Tuning an antibody against a YdhG-like protein

The target is a YdhG-like domain-containing protein from Chitinophagaceae, possibly a single domain of it. The site consists of helical surface and neighbouring loops, and the binder is an antibody Fv.

Target sequence: MALSKHIHNPESVTAFIQNLAPEFALLITAVRQTILNADPRIGEHIKWNAPSFFYIGALPAFDAKTYQRDLLVIHTQKDIALLIFPTGDRIPDSRGILEGNYTDGRRMITIHNMQELQEKAKDLQALIQLWIQEITAKL

Starting design: VH: EVQLVESGGGLIQPGGSLRLSCAASGLIVVFNDMSWVRQAPGKGLEWVSVLRLVFGPKYAGSVKGRFTISRDNSKNTLYLQMNSLRAEDTAVYYCARLTGRSAFDVWGQGTTVTVSS VL: DIQMTQSPSSLSASVGDRVTITCRASQSIGSWLNWYQQKPGKAPKLLIYAASKLGSGVPSRFSGSGSGTDFTLTISSLQPEDFATYYCQQGKSNSPITFGPGTKVDIK

Structure prediction before any mutation:
């Protein structure tokens, strides 16, 4: 069976965040809003048991195992937001904010608190906008 | 069910002050980008201010320095403090949620502010 | 500031008509274009976001298209409840957020 459909479901993400400790819930909410504000074609749902973000527009048929539609997932750990980009190696990272060198192509951004988010927000949004350009280049 | 209920409008003379309130239910104000949008009689929609989680508050040029947006988390309420009011501030003031996609998806019914001598 | 214009400023139409409203931005806003419906004495209601995506509970007779500077709202078959004023709004810049001047759709 193919992976579950990518259907924009903000209520499921809100429910997930509501079960977090209050101060951490505020950080995850702020990260969520920063991601969504990068491009209006970004949708959200629960995937990998965590808030996950994806492109809502049309794409050519692709193998679901390549994660071509998936932008990132927010893994929640004790007071830390770990943003995992499944195809992060495809994003031109001229500002050098992506972490890791995994051979499967995943890359990360670690955000510890609101101040760090404020410092990284513009670069995060620019990176997401480049990802959108990469996946829509042949449309 | 999500509801936004505005209050605090009324008749005021130029130079006066008013504070508008927006009581929220079904959403938590501190977890949302919240905005004021106004509509003068017979006119279109004008954005006034937004209070955001990550970035500081923003204001339309016409109200900057005179209006202050704020919230009270314990009351789940958004505020707009309006000082040095002018005739051109006469409008229905709406409280609205601004989504991460920069769209206003939830609106209150509005409160009317009339500034006249 | 990003100036938004709409055309026409008003129109008259009959139930069942196809209605087309245009919106133009003074500079490219990509897909950051939203549409609202407002009836007299009521708050606006979100109709379309991201230029072409339907808001929650919005009937499929509404559609949006365009990107960059030129955008269109279409009502494929006008219904009695669709007589209202329609506003576009750009969401690219929050300093300031700007709306179009509105298009009033009246009963012919």
């Amino acid at each position: 069976m193919a992976l579950s459909k990518h259907i924009h479901n903000p209520e499921s993400v809100t429910a997930f965040i509501q079960n977090l400790a209050p101060e951490f819930a505020l950080l995850i909410t702020a990260v969520r809003q920063t991601i969504l504000n990068a491009d209006p074609r970004i949708g959200e749902h629960i995937k990998w048991n965590a808030p996950s973000f994806f492109y809502i527009g049309a794409l050519p048929a692709f193998d679901a195992k390549t994660y071509q539609r998936d932008l990132l997932v927010i893994h929640t750990q004790k007071d830390i937001a770990l943003l995992i980009f499944p195809t992060g190696d495809r994003i031109p990272d001229s500002r050098g904010i992506l972490e890791g060198n995994y051979t499967d192509g995943r890359r990360m951004i670690t955000i510890h608190n609101m101040q760090e988010l404020q410092e990284k927000a513009k670069d995060l949004q620019a990176l997401i906008q480049l990802w959108i350009q990469e996946i829509t280049a042949k449309l | 069910e999500v509801q936004l209920v505005e209050s605090g409008g009324g008749l005021i003379q130029p130079g006066g002050s008013l504070r508008l309130s927006c009581a929220a239910s079904g959403l938590i104000v501190v977890f949302n980008d919240m905005s004021w949008v106004r509509q003068a009689p017979g006119k279109g929609l004008e954005w006034v201010s937004v209070l955001r989680l990550v970035f500081g508050p923003k204001y339309a040029g016409s109200v900057k320095g005179r209006f202050t947006i704020s919230r009270d988390n314990s009351k789940n309420t958004l505020y707009l403090q309006m000082n040095s009011l002018r005739a051109e501030d006469t409008a229905v003031y709406y409280c609205a949620r601004l989504t991460g996609r920069s769209a206003f998806d939830v609106w209150g019914q509005g409160t009317t502010v009339t500034v006249s001598s | 500031d990003i100036q938004m214009t709409q055309s026409p400023s008003s129109l008259s139409a009959s139930v069942g008509d196809r209605v087309t409203i245009t919106c133009r931005a003074s500079q490219s806003i990509g897909s950051w274009l939203n549409w609202y419906q407002q009836k007299p004495g009521k708050a606006p209601k979100l109709l379309i976001y991201a230029a072409s995506k339907l808001g929650s509970g919005v009937p499929s007779r509404f559609s949006g298209s365009g990107s960059g500077t030129d955008f269109t709202l279409t009502i494929s078959s006008l219904q009695p409840e669709d007589f209202a004023t329609y506003y576009c709004q750009q969401g690219k810049s929050n300093s300031p957020i700007t709306f179009g001047p509105g298009t009033k759709v009246d009963i012919k």

Residues are numbered sequentially along each chain, not by an antibody convention. All structures and outcomes come from computation, not experiment. Each step modifies the incumbent, the best design so far, and is compared with it.

Problem: Light-chain Ser93, in CDR-L3, has no steady contact with the target. After S93L, is the binder predicted to attach better?

Solution: Yes, it attaches better in the model. Leu93 rests against target Gln125, probably because the longer side chain spans a gap that serine cannot. The substitution is kept.

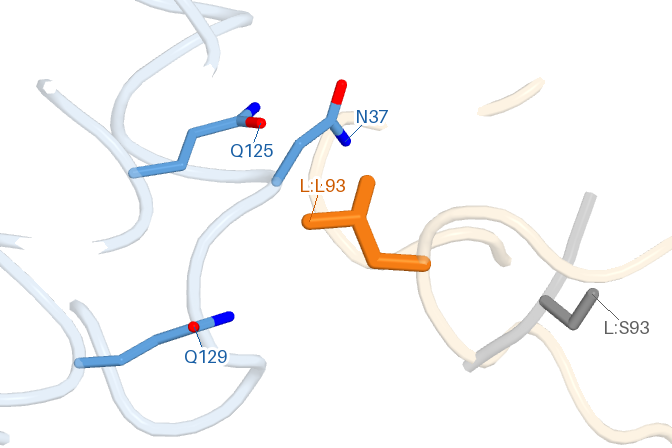
Light-chain S93L near target Asn37, Gln125 and Gln129, with the old binder laid onto the new pose (old side chain gray, new orange, target blue). In every panel, a dashed line is a polar contact in that particular model; the text follows the consensus of the predictions, so the two can differ.

Problem: Heavy-chain Asp33 grazes target Gln33 and Asn37, light-chain Ser31 grazes Pro40 and Arg41, and light-chain Ala50 lies on Pro40. Rank heavy-chain D33R with light-chain S31N/A50V against the incumbent.

Solution: The incumbent is predicted to bind far more strongly. The variant has no reliable pose. Charge reversal or crowding near target Pro40 could be responsible, but the effects cannot be separated.

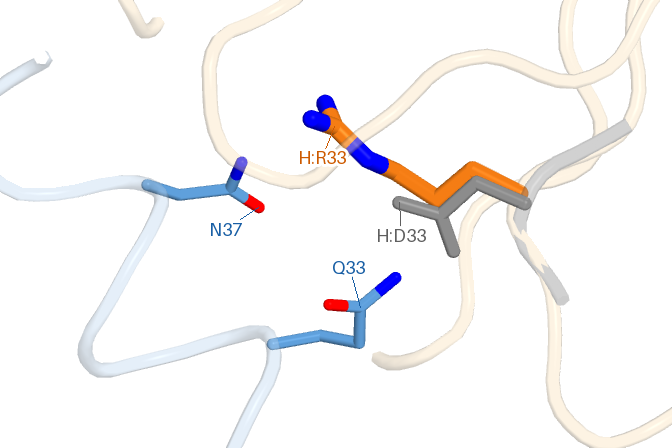
Heavy-chain D33R laid onto the earlier pose, near target Gln33 and Asn37.

Problem: Heavy-chain Val54 sits against target Ala30, Leu117 and Gln118, and its backbone hydrogen-bonds to Gln118. Light-chain Trp32 covers the target loop from Asn37 to Pro40. Would heavy-chain V54N with light-chain W32V be expected to raise or lower binding?

Solution: Lower it sharply, most likely. No credible pose emerges. Making a hydrophobic contact polar while removing a broad ring plausibly weakens both patches.

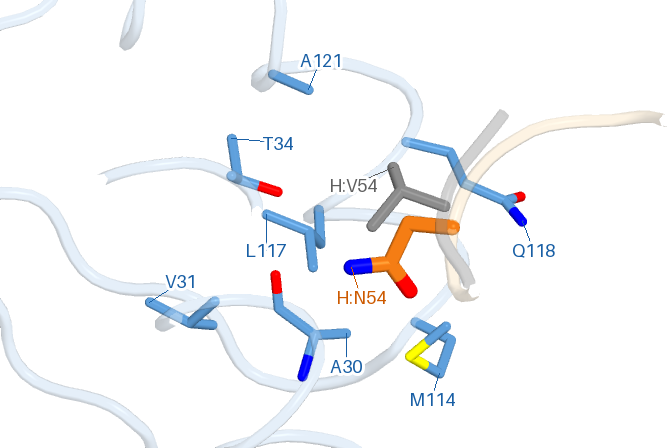
Heavy-chain V54N laid onto the earlier pose, near target Ala30, Leu117 and Gln118.

Problem: Heavy-chain Thr99, in CDR-H3, only brushes target Gln33 and Asn37. Would T99V be worth keeping?

Solution: No, predicted binding declines steeply, and the pose becomes uncertain. The contacts do not explain this. Valine matches threonine in size but lacks its hydroxyl, which may help shape the loop.

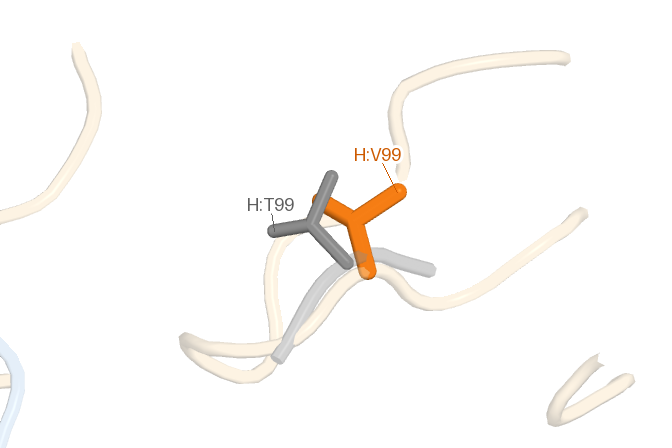
Heavy-chain T99V, with no target residue close enough to draw.

Problem: Heavy-chain Asp33, in CDR-H1, scarcely reaches target Gln33 and Asn37. Would the binder bind better or worse after D33E?

Solution: Far better, by prediction. Glu33 lies against target Gln33 and hydrogen-bonds to it, so the extra methylene apparently brings the carboxylate within reach of the amide. Heavy-chain Val30 and Phe31 also gain contact with target Leu26 and Thr29, respectively. This becomes the incumbent.

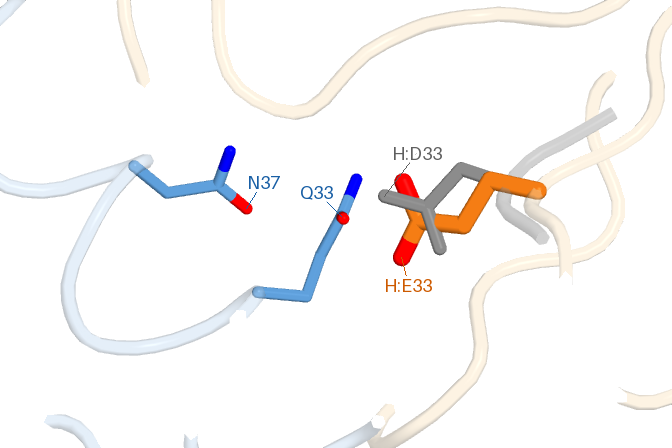
Heavy-chain D33E near target Gln33 and Asn37.

Problem: Heavy-chain Phe31 rests on target Ala25, Leu26 and Thr29. Heavy-chain Arg101 touches His8 and hydrogen-bonds to the backbone of Pro40 and Ile42. True or false: F31R/R101Y would boost predicted affinity.

Solution: False; computed affinity drops greatly, with no dependable pose. A charge may suit the largely nonpolar helix patch poorly, though the tyrosine could equally be at fault.

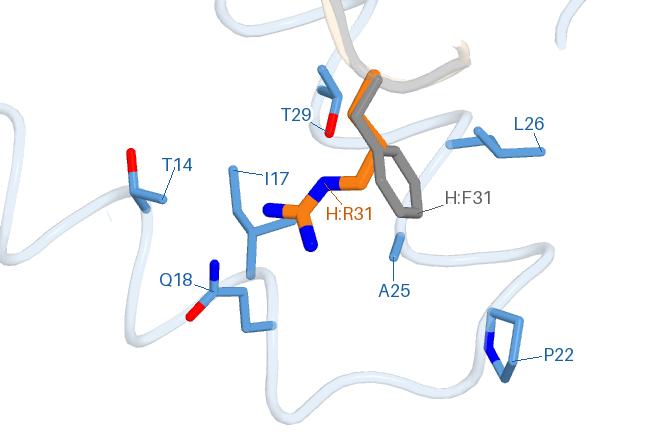
Heavy-chain F31R laid onto the earlier pose, near target Ala25, Leu26 and Thr29.

Problem: Heavy-chain Val30 touches target Leu26, beside heavy-chain Phe31 on Ala25, Leu26 and Thr29. After V30Q/F31L, is the binder predicted to attach better?

Solution: No, about as before, so the incumbent stays. Gln30 hardly meets target Leu26, Leu31 retains Leu26 and Thr29, and heavy-chain Ile28 picks up Gln18. Gains may offset losses, and an aromatic ring seems unnecessary here.

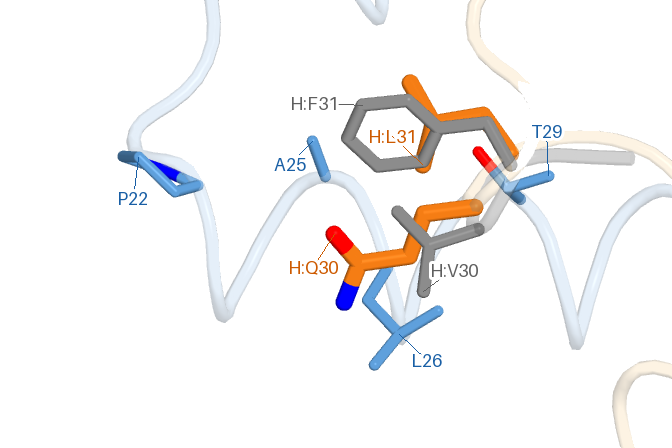
Heavy-chain V30Q/F31L near target Ala25, Leu26 and Thr29.

Problem: Heavy-chain Arg101 engages target His8, Pro40 and Ile42, light-chain Ala50 touches Pro40, and light-chain Leu93 touches Gln125. Rank heavy-chain R101L with light-chain A50I/L93H against the incumbent.

Solution: The incumbent is much stronger in the model, and the variant cannot be placed reliably. Branched side chains may crowd target Pro40, but no single substitution can be blamed.

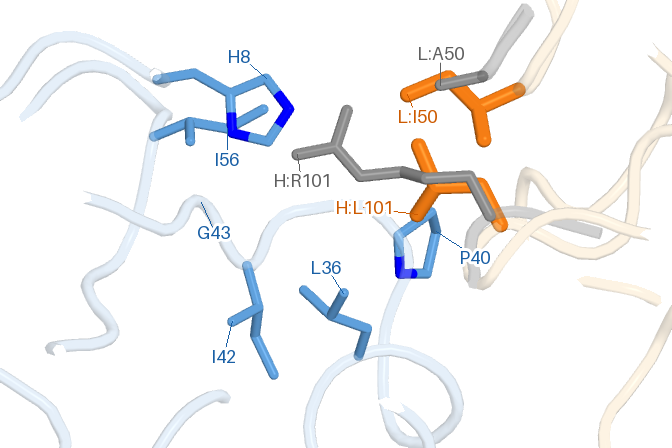
Heavy-chain R101L and light-chain A50I near target His8, Pro40 and Ile42.

Problem: Heavy-chain Arg101 still meets target His8 and the backbone of Pro40 and Ile42. Would R101V alone be expected to raise or lower binding?

Solution: Lower it, most likely. Val101 touches only target Pro40. The lost hydrogen bonds may matter, as may the fit of a beta-branched residue in this loop.

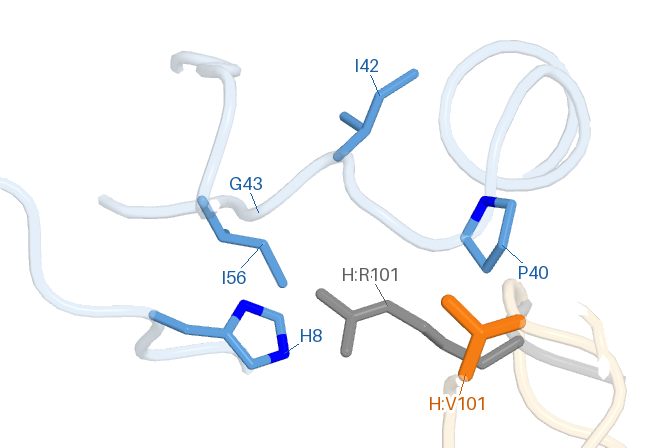
Heavy-chain R101V near target His8, Pro40 and Ile42.

Problem: Heavy-chain Phe31 covers target Ala25, Leu26 and Thr29, while heavy-chain Arg101 reaches His8, Pro40 and Ile42. Would F31M/R101A be worth keeping?

Solution: Yes, predicted binding improves, and both are carried forward. Met31 lies on target Ala25 and Thr29, Ala101 on Pro40, and light-chain Ser31 now meets Arg41. Arginine's hydrogen bonds thus appear dispensable. Flexible methionine and compact alanine may allow closer seating, though neither is tested alone.

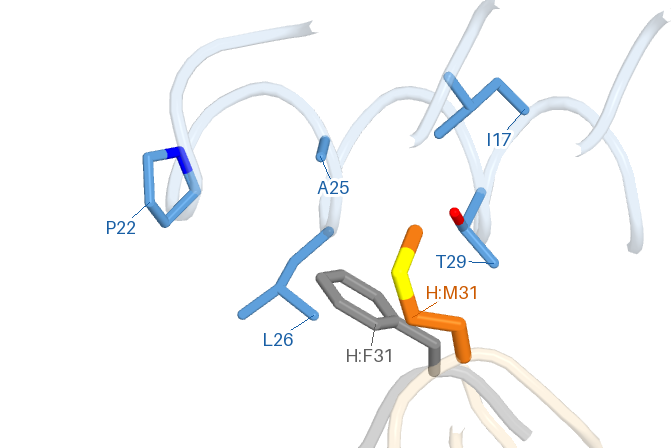
Heavy-chain F31M near target Ala25, Leu26 and Thr29.

Problem: Heavy-chain Arg52 and Ser102 have no steady target contact at this point. Light-chain Lys53 lies on target Ile56 and hydrogen-bonds to its backbone. Would the binder bind better or worse after heavy-chain R52Q/S102R with light-chain K53S?

Solution: Better, the model suggests, and all three are kept. Gln52 remains out of contact, Arg102 skims target Asn37, and Ser53 nearly leaves Ile56. Heavy-chain Phe55 gains contact with Gln118, but these shifts do not clearly explain the improvement.

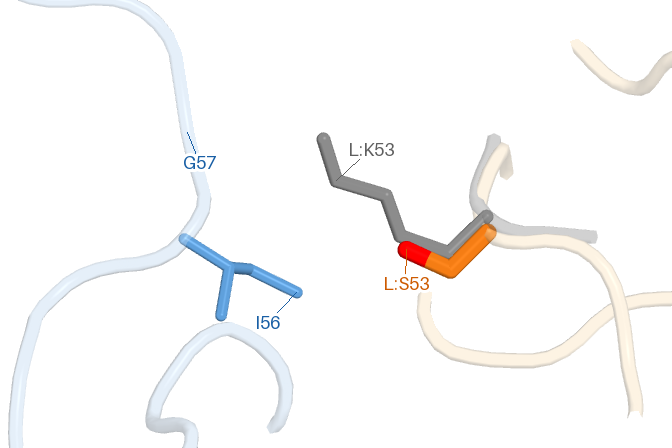
Light-chain K53S near target Ile56 and Gly57.

Problem: Heavy-chain Glu33 hydrogen-bonds to target Gln33, heavy-chain Val54 contacts Ala30, Leu117 and Gln118, and light-chain Trp32 spans Asn37 to Pro40. True or false: heavy-chain E33H/V54S with light-chain W32Y would boost predicted affinity.

Solution: False; computed affinity falls a long way. His33 touches target Gln33 without the hydrogen bond. Ser54 keeps its backbone bond to Gln118 but trades its packing partners for Met114. Tyr32 hydrogen-bonds to the backbone of Asn37, Ala38 and Asp39, which apparently cannot offset the combined losses.

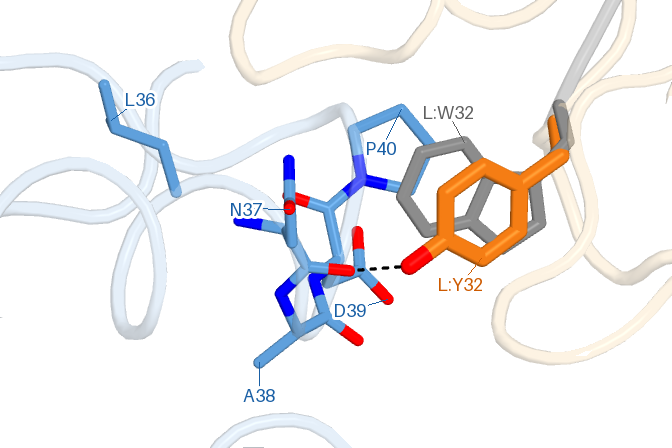
Light-chain W32Y near target Asn37, Ala38, Asp39 and Pro40.

Problem: Heavy-chain Glu33 holds target Gln33, and the backbone of heavy-chain Gly100 hydrogen-bonds to Asn37. After E33D/G100A, is the binder predicted to attach better?

Solution: No, it attaches far less well in the model. Ala100 keeps the backbone bond and adds target Leu36, but Asp33 falls short of Gln33, and heavy-chain Val30, Leu53 and Phe55 lose contacts. Given the earlier D33E result, the shortened acid is the likelier cause.

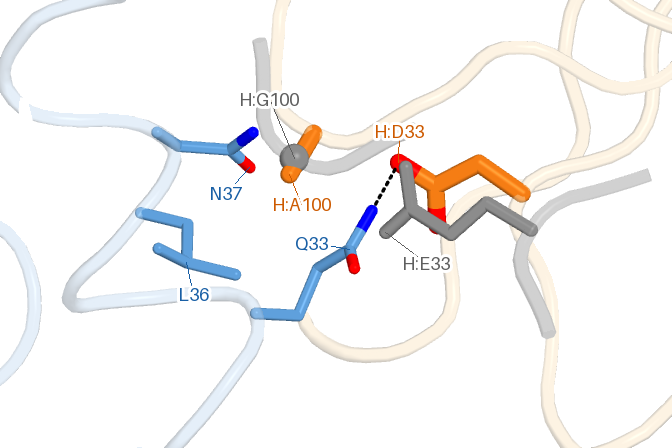
Heavy-chain E33D/G100A near target Gln33, Leu36 and Asn37.

Problem: Heavy-chain Val30 rests on target Leu26, and light-chain Trp32 on Asn37 through Pro40. Rank heavy-chain V30W with light-chain W32I against the incumbent.

Solution: The incumbent is predicted to be far stronger. Trp30 covers target Ala25 and Leu26, while heavy-chain Met31 shifts from Thr29 to Thr14 and Ile17. Ile32 retains only Pro40. Lost loop coverage, the displaced methionine or both could account for this.

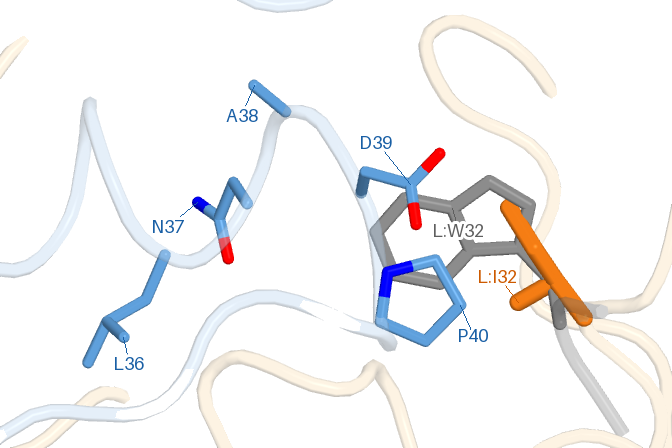
Light-chain W32I near target Asn37, Ala38, Asp39 and Pro40.

Problem: Light-chain Ser31 touches target Arg41, and light-chain Leu93 now leans on Asn37. Would S31Q/L93Q be expected to raise or lower binding?

Solution: Lower it, most likely. Gln31 still touches target Arg41, and Gln93 hydrogen-bonds to Gln129 and the Asn37 backbone. These bonds may not repay the cost of shedding water and losing leucine's packing.

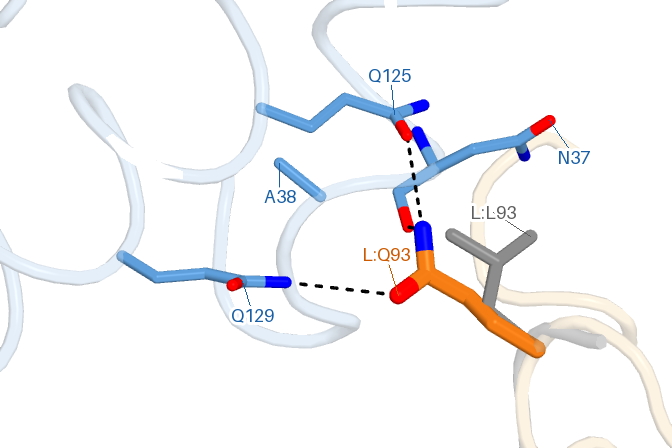
Light-chain L93Q near target Asn37, Gln125 and Gln129.

Problem: Heavy-chain Val54 contacts target Ala30, Leu117 and Gln118, heavy-chain Leu98 grazes Gln33, and light-chain Leu93 touches Asn37. Would heavy-chain V54I/L98V with light-chain L93D be worth keeping?

Solution: No, predicted binding declines greatly. Ile54 exchanges target Ala30 for Met114, while Val98 and Asp93 make no steady contact. Heavy-chain Phe55 leaves Gln118 and Gly100 loses its bond to Asn37, suggesting a broadly loosened interface.

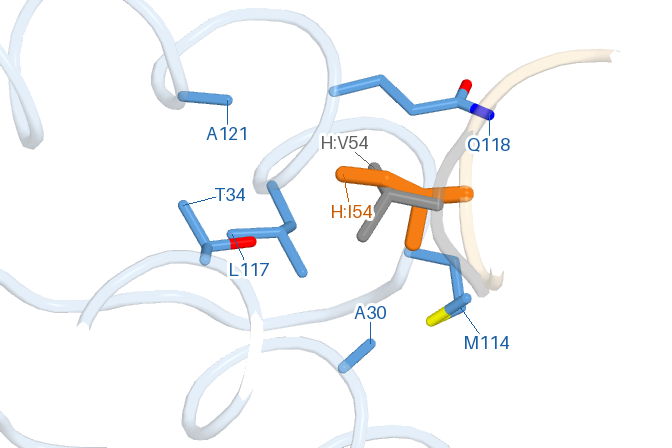
Heavy-chain V54I near target Ala30, Met114, Leu117 and Gln118.

The best design comes from step 11 and carries heavy-chain F31M/D33E/R52Q/R101A/S102R and light-chain K53S/S93L. It is predicted to bind far better than the start, with a confidently modelled interface.

Final design: VH: EVQLVESGGGLIQPGGSLRLSCAASGLIVVMNEMSWVRQAPGKGLEWVSVLQLVFGPKYAGSVKGRFTISRDNSKNTLYLQMNSLRAEDTAVYYCARLTGARAFDVWGQGTTVTVSS VL: DIQMTQSPSSLSASVGDRVTITCRASQSIGSWLNWYQQKPGKAPKLLIYAASSLGSGVPSRFSGSGSGTDFTLTISSLQPEDFATYYCQQGKLNSPITFGPGTKVDIK

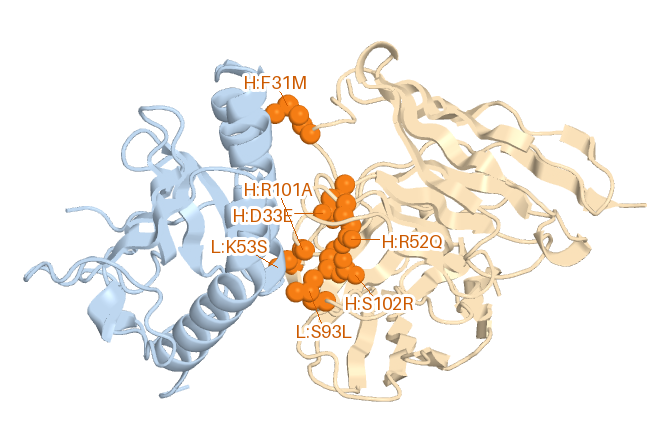
The final complex, with the target pale blue, the binder pale orange and the substituted side chains as orange spheres.

Against this target, the predictions most clearly favor glutamate at heavy-chain 33, long enough to hydrogen-bond with target Gln33, and leucine at light-chain 93, packing near Gln125 or Asn37. They also favor nonpolar side chains along the helices: heavy-chain Val30 and Met31 against target Ala25, Leu26 and Thr29, and heavy-chain Leu53, Val54 and Phe55 across Ala30, Leu117, Gln118 and Ala121. At the target loop from Asn37 to Pro40, they favor the broad ring of light-chain Trp32, the backbone bond from heavy-chain Gly100, and small alanines at heavy-chain 101 and light-chain 50.

The predictions argue against valine at heavy-chain 99 or 101 and aspartate at heavy-chain 33. On the weaker evidence of combined substitutions, they also discourage replacing heavy-chain Val54 or light-chain Trp32, crowding target Pro40, and trading nonpolar packing for extra hydrogen bonds.